The target was an archaeal VRR-NUC domain-containing protein.

Target sequence: MIRIGTCPKKLNEGGYKKYMENKGYKCIKLSRANRESIIHSFKYLRDYYNHWAEINDFLDFKLEKCFKVGSPDFLIIDRIGNYWLCEFKSKNDFLSVNQLSWLKRNEELPIEITIAVD

Starting minibinder sequence: SRKAKRRLEKLIRIEIREGIDILSDPDSQRRYVKIGAKHLNRKIKKESKYLSKSDVRDLRREIKRVVRKY

Structure prediction before any mutation:
Amino acid sequence: MIRIGTCPKKLNEGGYKKYMENKGYKCIKLSRANRESIIHSFKYLRDYYNHWAEINDFLDFKLEKCFKVGSPDFLIIDRIGNYWLCEFKSKNDFLSVNQLSWLKRNEELPIEITIAVD
Amino acid sequence: SRKAKRRLEKLIRIEIREGIDILSDPDSQRRYVKIGAKHLNRKIKKESKYLSKSDVRDLRREIKRVVRKY
Repeated sequence: MIRIGTCPKKLNEGGYKKYMENKGYKCIKLSRANRESIIHSFKYLRDYYNHWAEINDFLDFKLEKCFKVGSPDFLIIDRIGNYWLCEFKSKNDFLSVNQLSWLKRNEELPIEITIAVD
Repeated sequence: SRKAKRRLEKLIRIEIREGIDILSDPDSQRRYVKIGAKHLNRKIKKESKYLSKSDVRDLRREIKRVVRKY
């Protein structure tokens, strides 16, 4: 399910990460270049949540989707292990063809397009 | 020029028409269209030196047509 969210217009991508962390979310920047380092870090995340938490299914079966071209910027996880993927867009930025293609292929995932407009 | 107009027409198609179809609910579609229309109008203004006055009018009319649906 793909939805639109908003956040303060002053934020850039790094500012949004801090903004979400200050709210108590884990906010993990996903990067194709750092795939192996990210996967290694996630080995420890599984022990933090109970085995019923939705993040564990994502980590086991869906994480590899996040290392394809056009994938979202962040993995966001709440205190009990619910998750979503976030594509951050500044006020003057919008989805690319590659991002639209990725979203169409993965629309079953919980995704928010977050636009810094207020 | 013709290339600038075609590129902006493609962006209207991709950023608004096709982007709307991936959203799950009407409220998200309406928000996306509103934000996207503002973005594309700014892009047209930024590139207006490469467009005729009639091209600008045609592009803005197309954006308005899409927004009216939502």

None of these binders was made or assayed; all structures and effects on binding are computed predictions.

The H39Q swap, in the binder's second helix, was predicted to strengthen binding. His39 had rested against the target's Phe94. Glutamine kept that contact, leaned on target Lys91 and hydrogen-bonded to its backbone, perhaps because a flexible amide could reach where a ring could not. Binder Leu11 and Leu40 also met Phe94, while Tyr32 left it. This mutant became the reference.

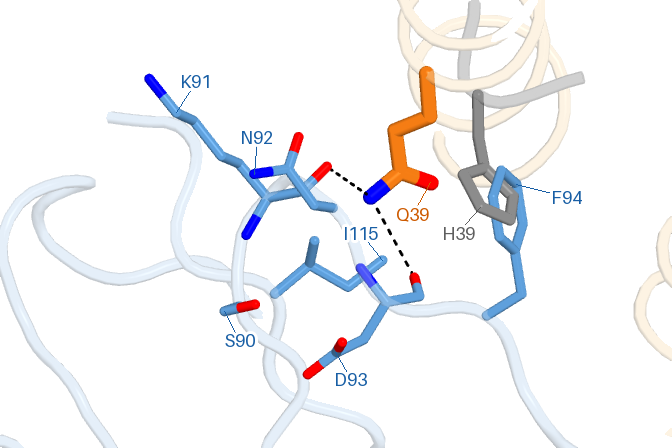
H39Q beside target Lys91 and Phe94, with the old side chain gray, the new one orange and target residues blue. Here and below, any dashes link polar atoms that lie close in one sampled model; the text follows the consensus of the predictions, so the two can differ.

For L40S, one position along, the predicted effect was negative. Leucine had lain against the target's Phe94, and with serine the binder could not be placed reliably. A small polar side chain probably made a poor partner for the aromatic ring, although the uncertain structure could not confirm this. Leu40 stayed.

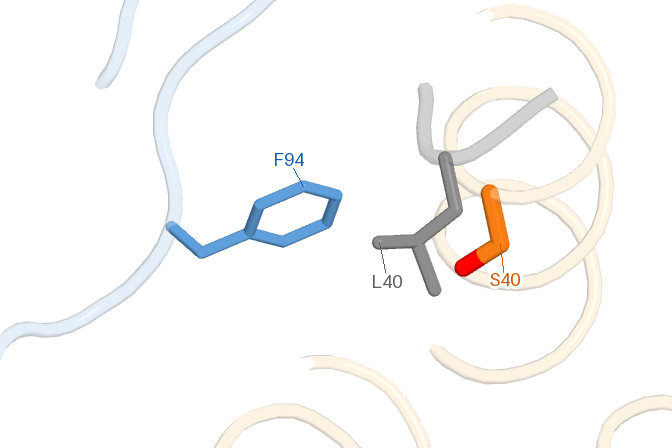
L40S with target Phe94.

G36M, also in the second helix, was expected to enhance affinity greatly. Glycine had only grazed the target's Phe94, whereas methionine laid a nonpolar side chain against it. This plausibly filled an empty space, and methionine's greater tendency to form helices may have helped. Binder Glu15 picked up target Val97, and binder Tyr32 shifted from target Leu95 to Ile115. The swap joined H39Q in the reference.

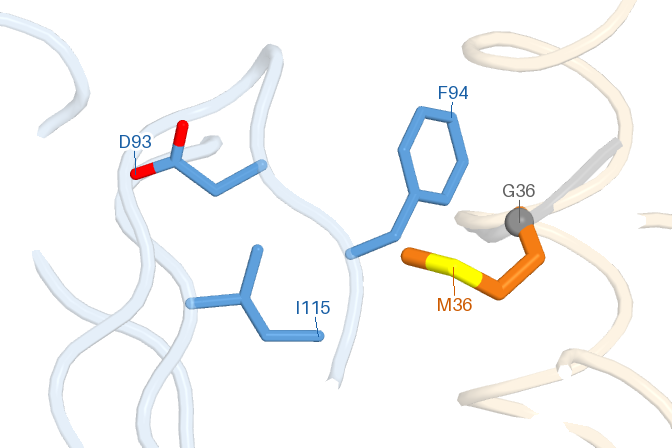
G36M near target Asp93, Phe94 and Ile115.

In the loop between the binder's helices, S24N was predicted to weaken binding sharply. Ser24 had touched the target's Met1 and hydrogen-bonded to the backbone of its strand residue Ile2, in part through its own main chain. Asparagine retained only the Met1 contact, and binder Ser28 came away from target Ile4. The larger side chain may have pushed the loop off the strand, and it was not kept.

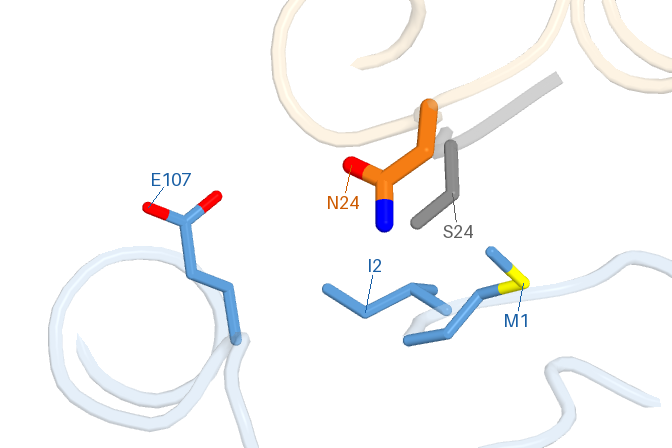
S24N near target Met1, Ile2 and Glu107.

A large drop in affinity was expected from I22P. At the end of the binder's first helix, Ile22 had fitted against the target's Ile2, Leu103 and Lys104. The mutant yielded no dependable model of the complex. Proline has less nonpolar reach and lacks the backbone NH that a helix uses, so both packing and local shape may have suffered. The reference kept isoleucine.

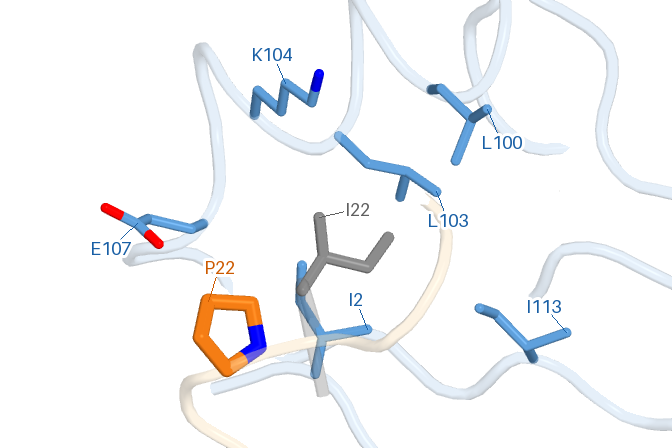
I22P laid onto the earlier design's pose, near target Ile2, Leu100, Leu103 and Lys104.

With Q39Y, the predicted effect was strongly negative. Tyrosine traded glutamine's hydrogen bond to the target's Lys91 backbone for one to Asn92 and spread onto Ile115 and Val117. Meanwhile the binder's first helix lost contacts with target Phe94, Val97 and Leu100. The bulky ring seemed to gain local contact at the expense of the overall fit, and Gln39 remained.

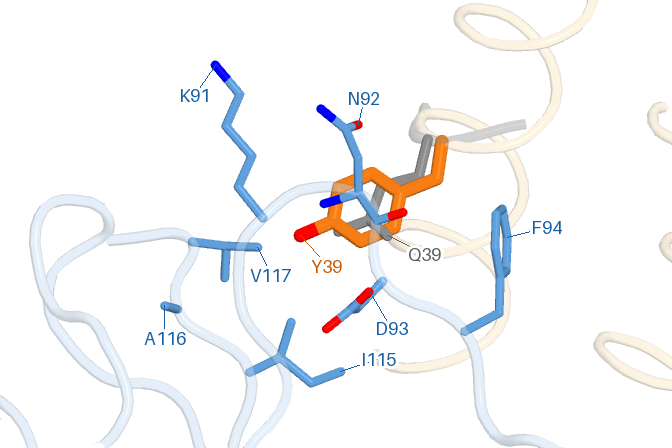
Q39Y among target Lys91, Asn92, Phe94, Ile115 and Val117.

L11F, in the first helix, was predicted to weaken binding considerably. Phenylalanine touched the target's Phe94 as leucine had, but its surroundings shifted. Binder Ile16 lost Phe94, Gln39 no longer leaned on target Lys91, and Glu15 moved from target Val97 to Phe94 and the Leu95 backbone. There was probably too little room for another ring, and the swap was dropped.

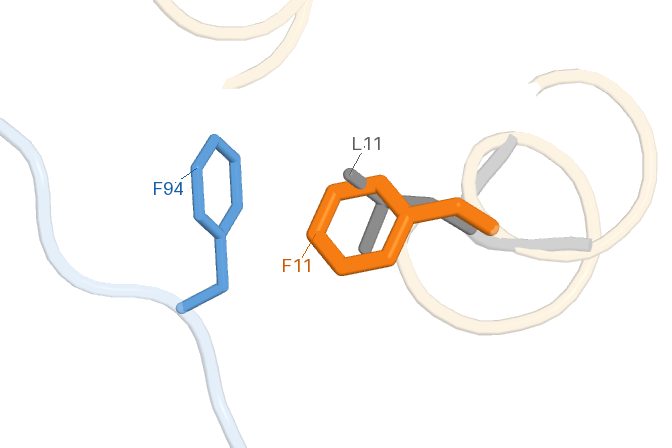
L11F with target Phe94.

The L23H mutant was expected to have much lower affinity. From the binder's loop, Leu23 had covered the target's strand at Ile2, Arg3 and Ile4. Histidine merely brushed these residues, and contacts along the binder's first helix rearranged. A flat, polar ring was presumably ill suited to a surface dominated by isoleucines, so leucine was retained.

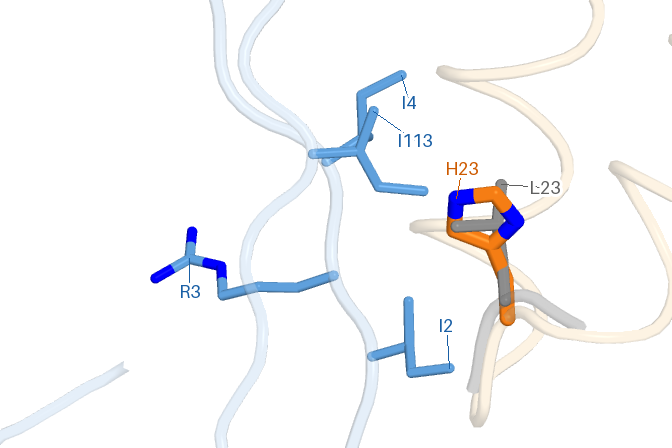
L23H near target Ile2, Arg3, Ile4 and Ile113.

E15N had a positive predicted effect. In the first helix, Glu15 had touched the target's Val97. The shorter, neutral asparagine instead settled against Phe94 and Leu95 and hydrogen-bonded to the Leu95 backbone. Binder Ile14 gained target Leu95, Val97 and Leu100, although Ile16, Glu18 and Ser24 lost contacts. Glu15 had also bonded to Leu95 in the L11F and L23H mutants, so the benefit more likely came from removing a charge and improving nonpolar packing than from that bond alone. The reference now carried H39Q+G36M+E15N.

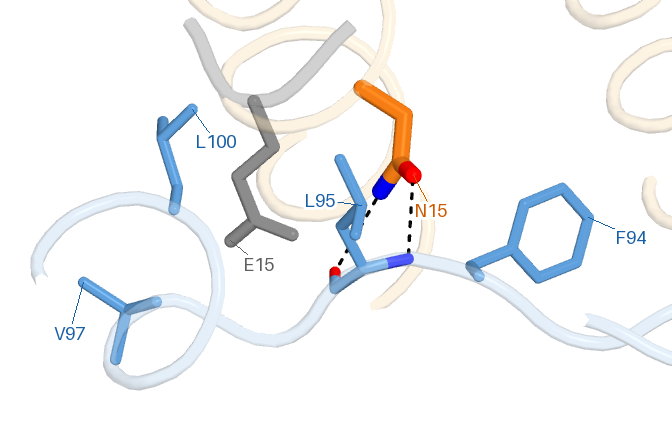
E15N beside target Phe94, Leu95, Val97 and Leu100.

L40Y was predicted to weaken binding markedly. Tyrosine met the target's Phe94 just as leucine had, and binder Ser28 even regained target Ile4, so the contacts did not explain the loss. Taken with L40S, the result suggested that this position preferred a medium-sized aliphatic side chain. Leu40 again stayed.

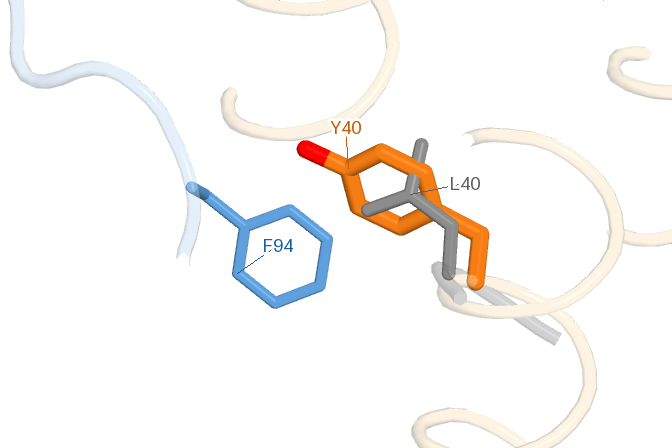
L40Y with target Phe94.

Expected affinity hardly moved with R31E, in the second helix. Arginine had hydrogen-bonded to the target's Thr6 and the backbone of Ile4, while glutamate simply lay against Ile4. Since even a charge reversal was tolerated, those bonds probably contributed little overall. The reference was unchanged.

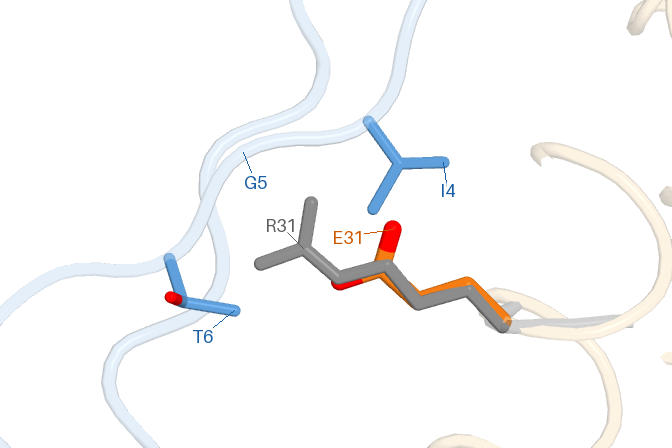
R31E beside target Ile4, Gly5 and Thr6.

The predicted effect of Y32F, next along that helix, was neutral. Phenylalanine preserved tyrosine's contact with the target's Ile4 and added Ile115, and binder Glu18 formed a salt bridge with target Lys104. These additions brought no clear benefit, and the hydroxyl appeared dispensable. Tyr32 was kept.

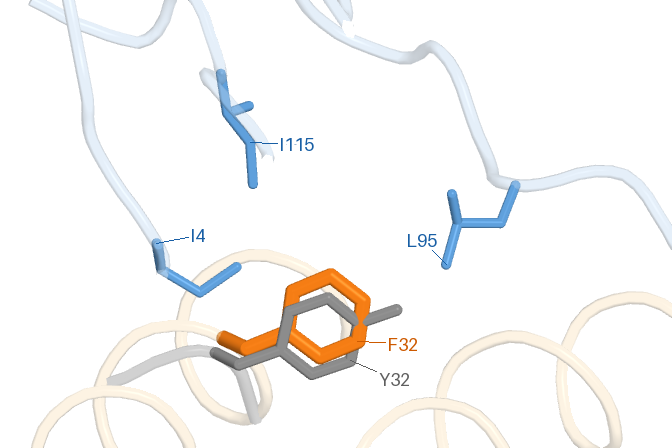
Y32F near target Ile4, Leu95 and Ile115.

S24A was predicted to leave binding about the same. In the current reference, Ser24 had no persistent contact with the target; alanine touched target Met1 and made a main-chain hydrogen bond with Ile2. Such a bond needs no side-chain hydroxyl. Small size may therefore have been what mattered in this loop, although asparagine had been tried in an earlier reference. Serine remained.

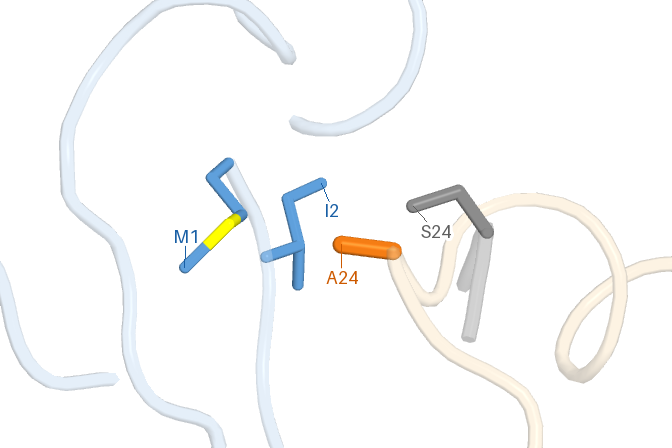
S24A with target Met1 and Ile2.

For K46L, farther down the second helix, no real change in affinity was expected. Both lysine and leucine only skimmed the target's Asn92, which offered little nonpolar surface to bury. Binder Gln39 reached target Val117, while binder Arg42 drew near the similarly charged target Lys91. The swap was not adopted.

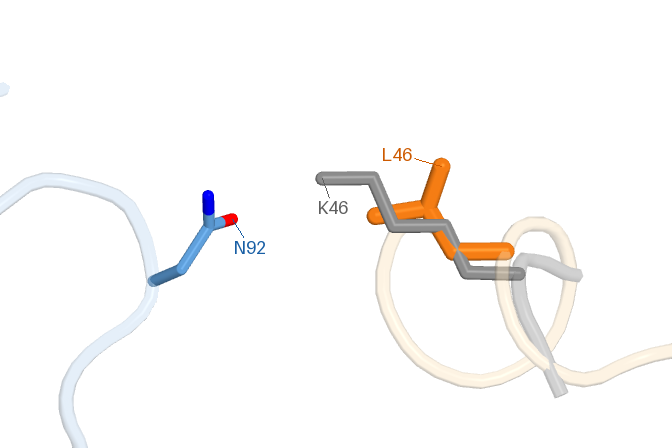
K46L with target Asn92.

R31K made little predicted difference to binding. Lysine preserved the positive charge but, like glutamate, lost arginine's hydrogen bonds to the target's Ile4 and Thr6 and rested on Ile4 instead. The aliphatic stem shared by these side chains may have been sufficient here. Arg31 stayed.

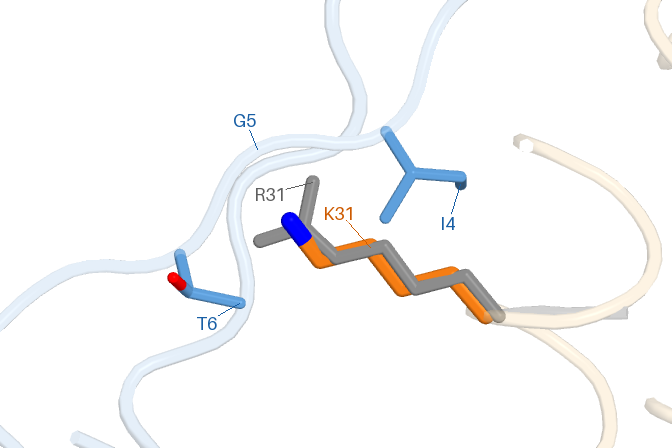
R31K beside target Ile4, Gly5 and Thr6.

Near the start of the first helix, K3R had a negligible predicted effect. Neither side chain made lasting contact with the target, so the swap only exchanged one positive group for another away from the interface. It was not carried forward.

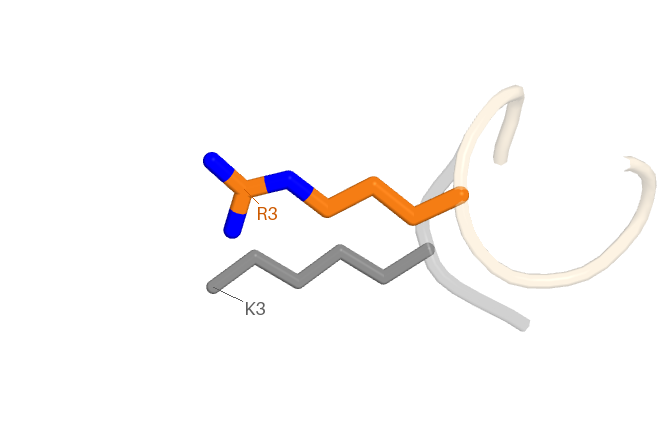
K3R, with no target residue close enough to be drawn.

The K46I mutant was expected to match the reference in affinity. Isoleucine gave up lysine's faint contact with the target's Asn92, and binder Arg42 again approached target Lys91. Neither change seemed to matter much, and lysine was kept.

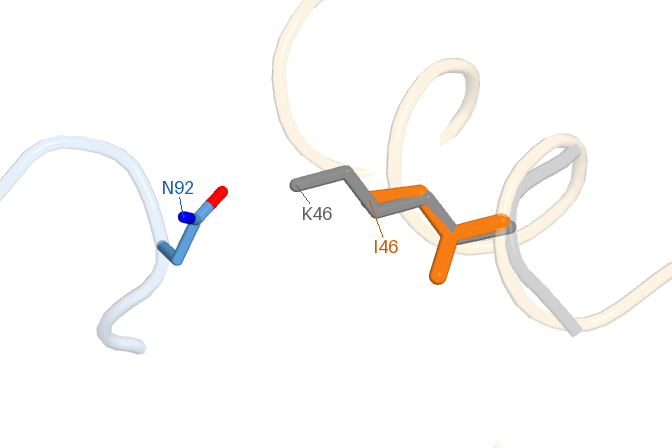
K46I with target Asn92.

K46T was predicted neither to strengthen nor to weaken binding appreciably. The short, polar threonine also lost touch with the target's Asn92. With charged, nonpolar and polar residues faring alike, position 46 appeared to lie outside the working interface. The reference stood.

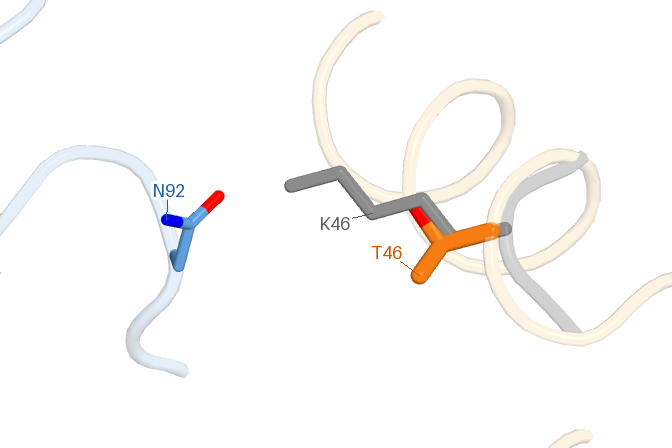
K46T with target Asn92.

With L11V, predicted binding was essentially unchanged. Valine, though shorter than leucine, still reached the target's Phe94. Set beside L11F, this suggested that the site tolerated a smaller aliphatic side chain much more readily than a larger aromatic one. Leu11 was retained.

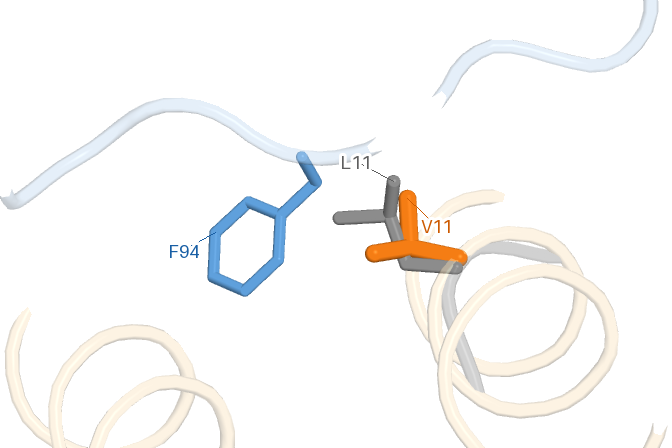
L11V with target Phe94.

The best design overall was thus H39Q+G36M+E15N. It was predicted to bind far more strongly than the starting binder, and its interface was modelled with confidence.

Final sequence: SRKAKRRLEKLIRINIREGIDILSDPDSQRRYVKIMAKQLNRKIKKESKYLSKSDVRDLRREIKRVVRKY

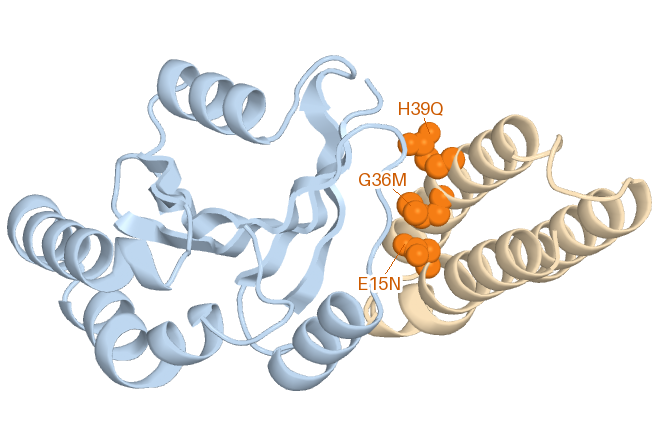
The final complex, with the target pale blue, the binder pale orange and the side chains that differ from the start shown as orange spheres.

The predictions favored a binder that closely surrounded the target's loop residue Phe94. All the retained swaps lay against it: methionine at binder position 36, which gave the largest predicted gain, and neutral amides at 15 and 39, with Asn15 bonding to the target's Leu95 backbone. Leucine or valine at 11, leucine at 40 and the binder's Lys43 completed the enclosure.

The neighboring target surface favored nonpolar side chains. Binder Ile22 sat against target Ile2, Leu100, Leu103 and Lys104, and Leu23 covered the strand from Ile2 to Ile4, with a small residue preferred at 24. An aromatic ring at 32 met target Ile4. Binder Ile14 lay on target Leu95, Val97 and Leu100, and Ile35 on Ile115 and Val117, though neither was varied. Binder positions 3, 31 and 46 were indifferent to the swaps tried.

The models disfavored large aromatic rings at binder positions 11, 39 and 40, serine at 40, proline at 22, histidine at 23 and asparagine at 24. Extra contacts alone did not raise predicted affinity; the favored side chains were those that fitted around Phe94 without crowding it.